Researcher: The target is a DUF1307 domain-containing protein from Thomasclavelia ramosa.

Target sequence: MKKLIAVILPLLFLTGCSKTVETVCTIPEENSSGLTSSLKMTFVSKDGYVKEVEQKETTKLEGMDISNEEFKNASKELKKSYEKYKGLKYNYSYNKKNSEVVETLEIDCSKADSDTLTLIGLSINEQDLKDNEIIKISLKDSIKNMKSYGLECKEK

Starting minibinder: MKKRKKITYRIEVEKDENGNDIYTVIASEEGKPEEVYIVNSKEEATDAIFDYIKERGYDLPLERLLKLVRFLQMNGNLPQSEVTVEVD

The two are predicted to dock like this:
């Protein structure tokens, strides 16, 4: 009686673990039109597609006498203006001692549309839109766009 | 009672025949003709808006100033804005 020896090869399960990748793009502090600002873009991606974007802008308002009420009113107007965009949250903080405003736009790409992504300087391939599909945002294309604006990008 | 005036501006960008950016600033005060400024940099375009507002005795509201800061940092699609200013 012969039995076939079943050789069970251990399959190397290179499970395609889908890794979340964080890419940070920055431009150094710049003074233009009498305003000093800096920009930081953070992309959170999976499988080469962007899931979340954080745009952080820091503005120095040195020599400007801006009241707390003015900042409060501006914050409300900016939040209202930005949050009309799908998938976008706006926050700001003001450090009066340093005359510094930090603005943060957080984008949930599962909820964003082409208008939201255009607002933050991203191009959308219209062919990535289908009746029941969410906009797919290529990380590679996003980085190319950021570099064209003069940002330097590094993967973390 | 403060009065409110509507000032509208937008910035358009295009390439000249040599591939250089040209910025067109279109600004109007409610009830008056548009003014057009053609400039060669984002800084000049931003200054044209600042000058337009200041020449009419106003200051740009902080929320609009911060949006122009964003424009100076980004070369993507340009924001278009309608600004309501208060006058005494």
């Amino acid at each position: 009686m012969k039995k076939l020896i079943a050789v069970i090869l251990p399959l190397l399960f290179l499970t395609g673990c889908s890794k979340t990748v964080e890419t940070v793009c920055t431009i150094p502090e710049e003074n233009s039109s009498g305003l000093t600002s800096s920009l930081k873009m953070t992309f959170v991606s999976k499988d080469g597609y962007v899931k979340e974007v954080e745009q952080k802008e820091t503005t120095k308002l040195e020599g400007m006498d801006i009241s707390n009420e003015e900042f409060k009113n501006a914050s409300k107007e900016l939040k209202k203006s930005y949050e009309k965009y799908k998938g976008l949250k706006y926050n700001y903080s003001y450090n009066k001692k340093n005359s510094e405003v930090v603005e943060t736009l957080e984008i949930d790409c599962s909820k964003a549309d082409s208008d939201t992504l255009t607002l933050i300087g991203l191009s959308i391939n219209e062919q990535d839109l289908k009746d029941n599909e969410i906009i797919k945002i290529s990380l590679k294309d996003s980085i190319k766009n950021m570099k064209s604006y003069g940002l330097e990008c590094k993967e973390k | 009672m403060k009065k409110r005036k509507k000032i509208t501006y937008r910035i358009e960008v295009e390439k000249d025949e040599n591939g250089n950016d040209i910025y067109t600033v279109i600004a109007s005060e409610e009830g008056k003709p548009e003014e057009v400024y053609i400039v060669n940099s984002k800084e000049e375009a931003t200054d044209a808006i600042f000058d337009y507002i200041k020449e009419r005795g106003y200051d740009l509201p902080l929320e609009r100033l911060l949006k122009l800061v964003r424009f100076l940092q980004m070369n993507g699609n340009l924001p278009q804005s309608e600004v309501t200013v208060e006058v005494d």

Modeller: All structures and binding effects here are computed, with nothing measured in the lab.

Researcher: What does Glu63→Ser/Leu65→Gly do to the binder?

Modeller: Predicted affinity falls sharply. In the binder's second helix, Glu63 lies against target Ala74, Glu77 and Leu78, and Leu65 against target Leu35 and Met64. The mutant cannot be placed reliably, perhaps because both edits remove contact surface and glycine loosens helices.

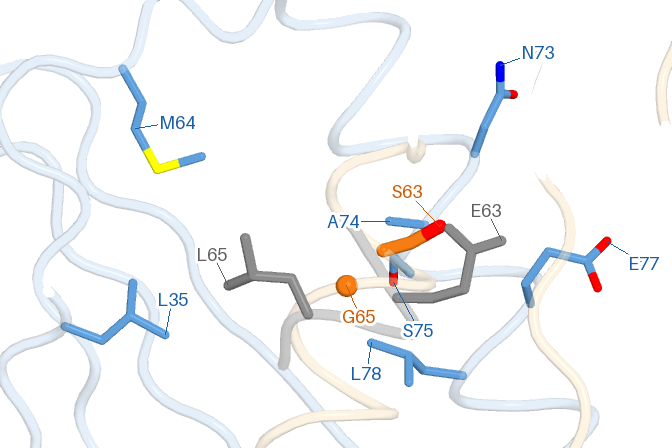
Glu63→Ser/Leu65→Gly overlaid on the earlier pose near target Leu35, Met64 and Leu78, with old side chains gray, new ones orange and target residues blue. Here and below, any dashes link polar atoms that lie close in one sampled model; only those that persist from model to model count as bonds in the text.

Researcher: And Met74→Leu/Ser81→Ala?

Modeller: Predicted affinity falls, and the binding mode becomes uncertain. Binder Met74 nestles against target Leu39, Met146 and Tyr149, where branched leucine may fit less well. Binder Ser81, on a strand, has no lasting contact, though its edit could still matter.

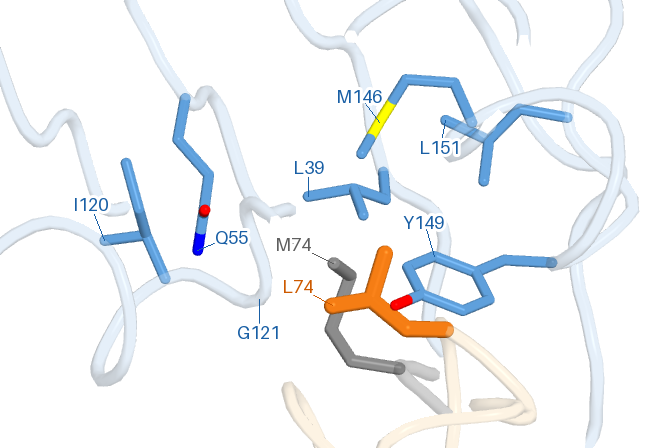
Met74→Leu beside target Leu39, Met146 and Tyr149.

Researcher: What about Glu43→Asp/Leu62→Ser?

Modeller: The fall in predicted affinity is large, with no dependable pose. Binder Glu43, in the first helix, only grazes target Ser32 and Ser33. Binder Leu62 covers target Ile66, Phe71 and Ala74, a greasy patch that small, polar serine probably serves poorly.

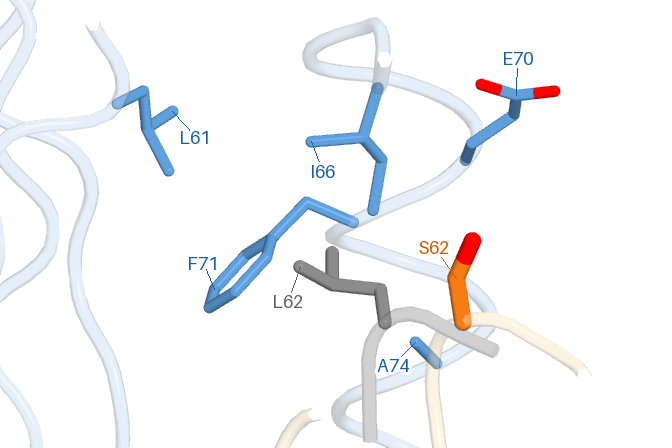
Leu62→Ser near target Ile66, Phe71 and Ala74.

Researcher: How does Leu62→Tyr/Val69→Gln fare?

Modeller: Predicted affinity drops steeply, and the placement is unresolved. Tyrosine may be too bulky for the patch under binder Leu62. Glutamine also puts a polar amide where binder Val69 meets target Leu35 and Thr59.

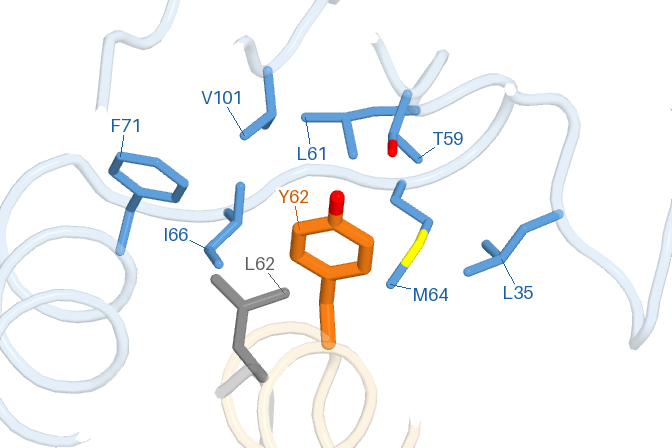
Leu62→Tyr among target Leu61, Ile66 and Phe71.

Researcher: What happens with Glu43→Ala/Glu63→Leu?

Modeller: Again predicted affinity falls a long way. Leucine might seem suited to binder Glu63's spot beside target Ala74 and Leu78, and binder Glu43 has little contact to lose. With no trustworthy pose for the mutant, the contacts leave this unexplained.

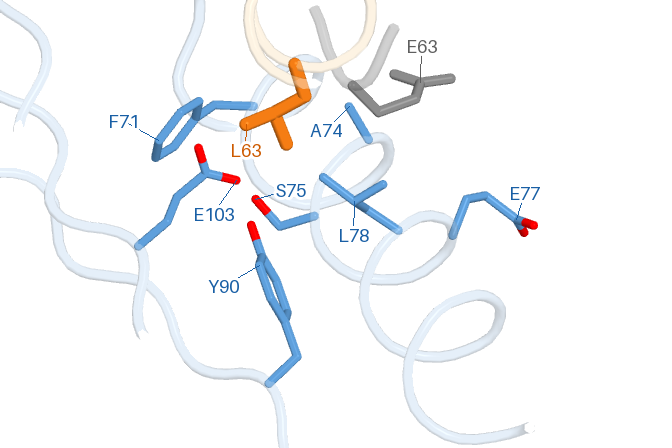
Glu63→Leu beside target Ala74, Glu77 and Leu78.

Researcher: And Glu43→Leu/Leu62→Tyr?

Modeller: This mutant falls far in predicted affinity and has no clear docking position. Tyrosine at binder position 62 has now fared badly with different partners, suggesting a poor fit near target Phe71, though it never appears alone.

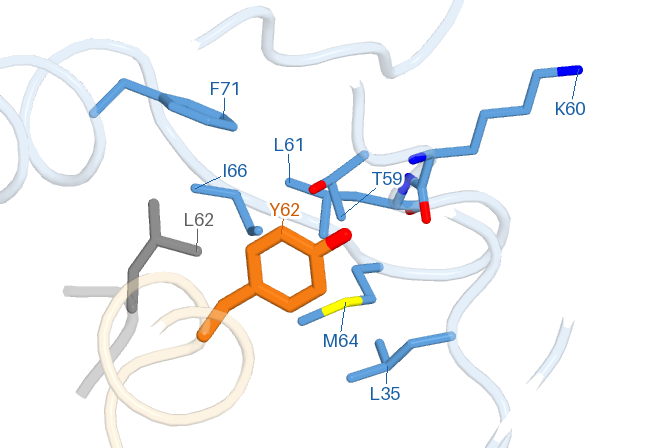
Leu62→Tyr overlaid on the earlier pose near target Ile66 and Phe71.

Researcher: What comes of Arg70→Ile/Gln73→Glu?

Modeller: A heavy fall in predicted affinity, with the pose in doubt. Binder Arg70 hydrogen-bonds to target Gln55 and the backbone of target Leu119, which isoleucine's side chain cannot do. Binder Gln73 hydrogen-bonds to target Ser37 and touches target Leu39; glutamate there may be repelled by nearby target Glu30 and Glu57.

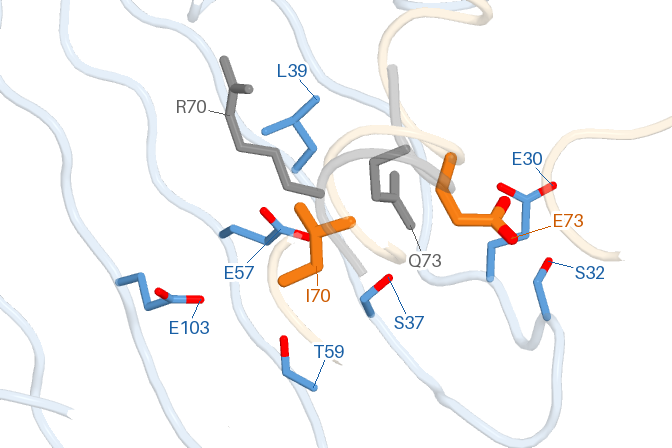
Arg70→Ile/Gln73→Glu overlaid on the earlier pose near target Glu30, Ser37, Leu39 and Glu57.

Researcher: How about Leu62→Ala/Lys67→Arg?

Modeller: Predicted affinity falls markedly, and no convincing complex emerges. Alanine probably leaves the patch around target Phe71 underfilled. Binder Lys67 lies along target Leu78 and Tyr82 and hydrogen-bonds to target Ser81; arginine keeps the charge but changes the geometry.

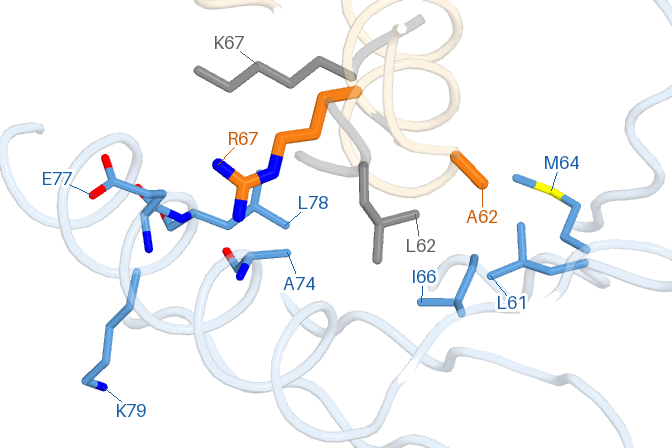
Leu62→Ala/Lys67→Arg overlaid on the earlier pose near target Ile66, Ala74 and Leu78.

Researcher: And Leu62→Phe/Leu66→Phe?

Modeller: Predicted affinity plunges, leaving the arrangement uncertain. Binder Leu66 sits against target Thr59, Leu78 and Glu103, a helical turn from binder Leu62. Both replacements are hydrophobic, so the trouble may be the size and shape of the rings.

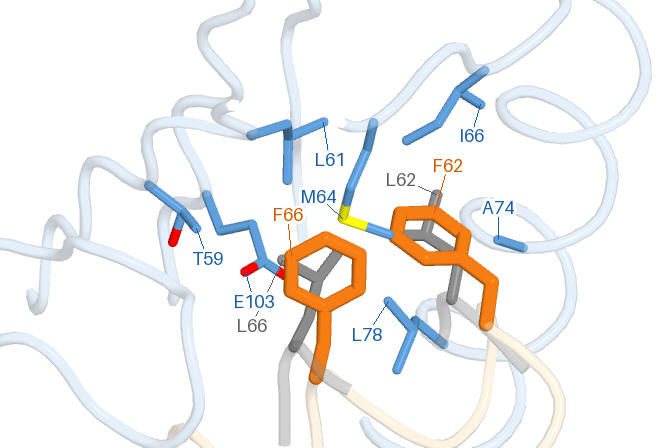
Leu62→Phe/Leu66→Phe near target Thr59, Ile66, Leu78 and Glu103.

Researcher: What does Arg70→Leu/Leu72→Thr give?

Modeller: Another large fall in predicted affinity, without a reliable pose. Binder Leu72 only skims target Ser32 and Ser33. Losing binder Arg70's side-chain hydrogen bonds is the likelier cause, consistent with the isoleucine mutant.

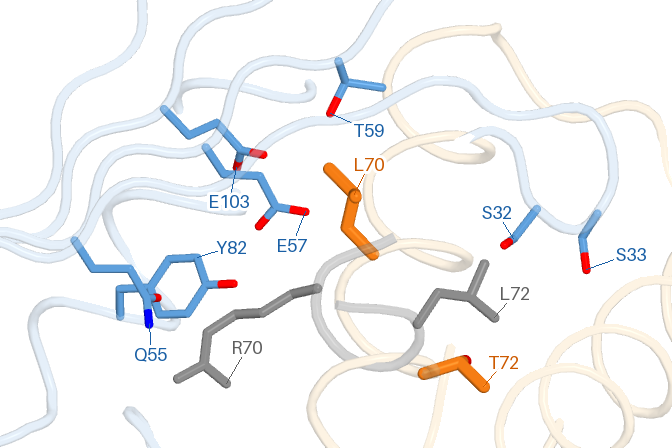
Arg70→Leu/Leu72→Thr overlaid on the earlier pose near target Ser32, Gln55 and Glu57.

Researcher: What about Thr46→Leu/Leu65→Ile?

Modeller: Predicted affinity rises, and this mutant becomes the incumbent. In the binder's first helix, Thr46 just brushes target Ser33, whereas leucine reaches hydrophobic target Leu35. Binder Ile65 gives up Leu35 and only grazes target Met64.

Elsewhere, binder Asn77 hydrogen-bonds to the backbone of target Tyr149, binder Leu78 leans on that tyrosine, and binder Arg70 settles against target Glu57. Binder Asp47 loses its bond to target Ser33, and binder Lys67 its contact with target Tyr82. Neither edit can take the credit alone.

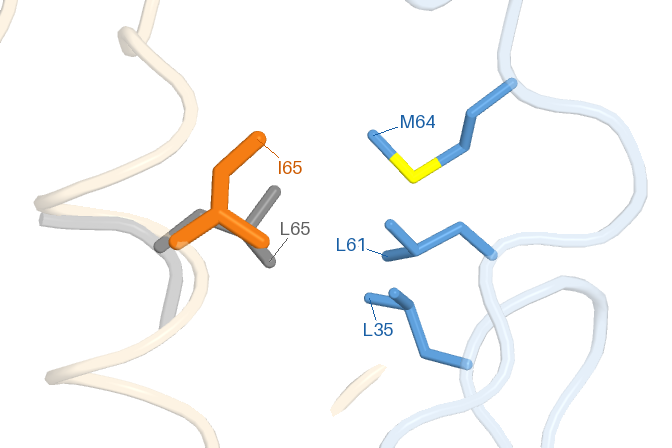
Leu65→Ile beside target Leu35, Leu61 and Met64.

Researcher: On that incumbent, what does Asp47→Phe/Leu62→Val do?

Modeller: Predicted affinity falls substantially. Neither residue at binder position 47 holds the target. Binder Val62 keeps target Phe71 and Ala74 and trades target Leu61 for Ile66. Binder Arg70 gains target Leu105, but binder Glu63 leaves target Glu77, and binder Asn77 and Leu78 let go of target Tyr149. The shorter valine may shift the helix's seating, though that hardly explains so large a fall.

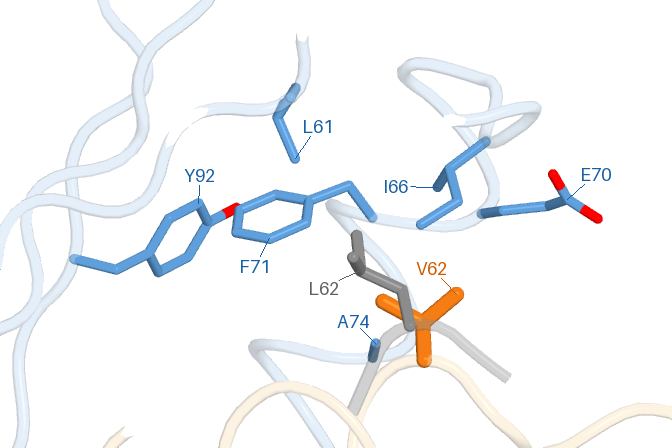
Leu62→Val near target Leu61, Ile66, Phe71 and Ala74.

Researcher: And Leu66→His/Lys67→Ile?

Modeller: Predicted affinity falls far below the incumbent's, and the binder docks differently. Binder His66 hydrogen-bonds to target Tyr82 and Glu103, but loses leucine's contacts with target Thr59 and Val101. Binder Ile67 meets target Tyr82 and Leu119, giving up target Leu78 and the bond to target Ser81. The new bonds apparently cannot make up for the original fit.

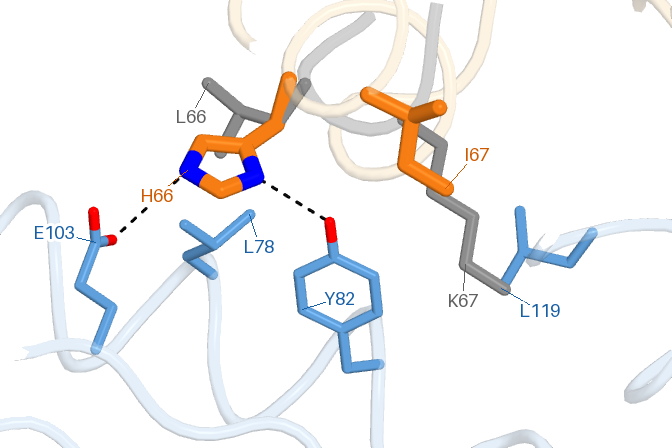
Leu66→His/Lys67→Ile near target Leu78, Tyr82, Glu103 and Leu119, with the old binder overlaid on the new pose.

Researcher: How does Leu66→Pro/Val69→Asp fare?

Modeller: Predicted affinity falls drastically, and no pose is credible. Proline likely disrupts the helix where binder Leu66 meets target Leu78 and Val101. Aspartate brings a charge that is costly to bury where binder Val69 touches target Thr59.

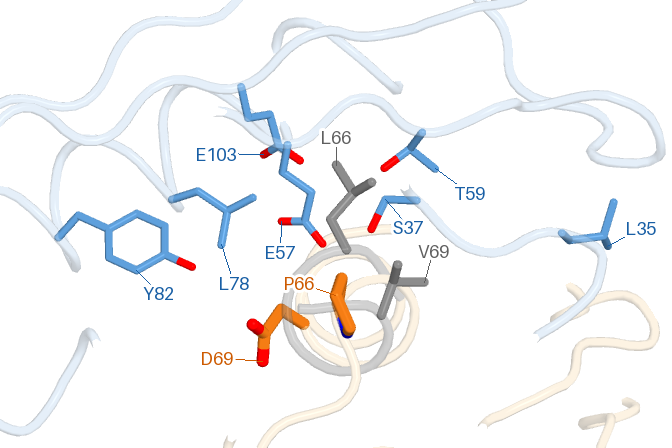
Leu66→Pro/Val69→Asp near target Thr59, Leu78 and Glu103.

Researcher: What happens with Leu46→Thr/Asp59→Tyr?

Modeller: Predicted affinity rises, giving a new incumbent that retains Ile65. The restored binder Thr46 leaves target Leu35 for Ser32, to which binder Glu43 and Asp47 now hydrogen-bond. In a binder loop, Tyr59 hydrogen-bonds to target Glu70, which the shorter, like-charged aspartate does not engage. Binder Asn77 loses its bond to target Tyr149. The added polar contacts may explain the gain, and leucine at binder position 46 appears dispensable.

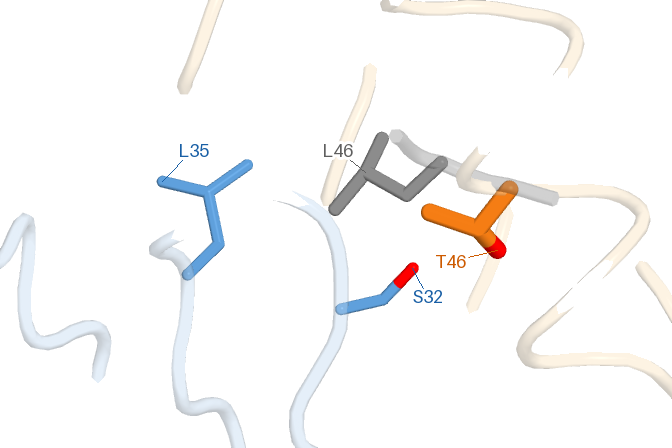
Leu46→Thr beside target Ser32 and Leu35.

Researcher: And Val13→Leu/Gln73→Leu?

Modeller: Predicted affinity rises again, and both edits pass into the incumbent. Binder position 13, on the first strand, stays out of the interface. Binder Leu73 keeps glutamine's contacts with target Leu39 and Glu57 and adds target Ile27, Glu30 and Ser37. That broader coverage of the sheet plausibly helps, though it is not isolated.

Binder Asn77 regains its bond to target Tyr149, and binder Glu43 no longer crowds like-charged target Glu30. Binder Tyr59's bond to target Glu70 disappears, as does binder Asp47's backbone bond to target Ser32.

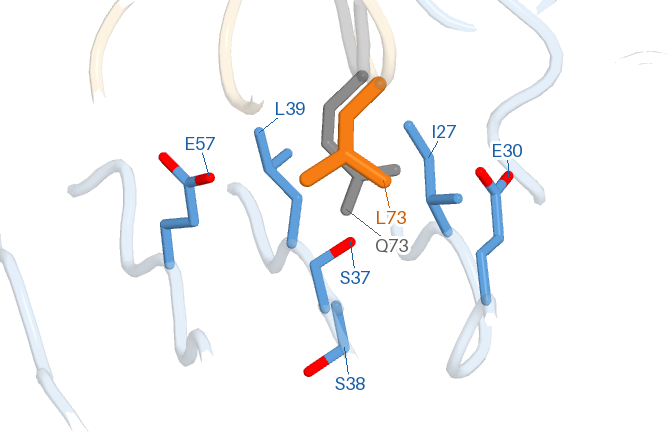
Gln73→Leu among target Ile27, Glu30, Ser37, Leu39 and Glu57.

Researcher: Which design is best overall?

Modeller: That mutant, which differs from the start by Val13→Leu/Asp59→Tyr/Leu65→Ile/Gln73→Leu. It has far higher predicted affinity and a confidently modelled interface.

Final sequence: MKKRKKITYRIELEKDENGNDIYTVIASEEGKPEEVYIVNSKEEATDAIFDYIKERGYYLPLERILKLVRFLLMNGNLPQSEVTVEVD

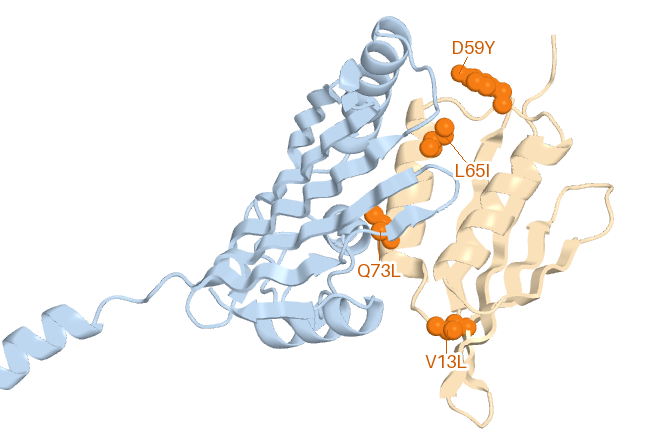
The final complex, with the target pale blue, the binder pale orange and side chains that differ from the start as orange spheres.

Researcher: What does this target want from a binder?

Modeller: The predictions favor a helix presenting aliphatic side chains: binder Leu62 against target Ile66 and Phe71, Ile65 against target Leu35, Leu66 against target Leu78 and Val101, Leu73 across the sheet near target Leu39, and Met74 by target Tyr149. Among them belong long, charged residues: binder Glu63 along the target helix, Lys67 bonding to target Ser81, and Arg70 to target Gln55 and the Leu119 backbone.

At one edge, binder Glu43, Thr46, Asp47 and Phe50 hold target Ser32 and Ser33, while binder Lys42 forms a salt bridge with target Glu30. At the other, binder Asn77 and Leu78 engage target Tyr149.

The predictions argue against smaller or aromatic residues at binder position 62, rings at 66, polar residues at 69, aliphatic ones at 70, an acid at 73, and glycine or proline in this helix. Every edit comes paired with another, so each preference remains an inference.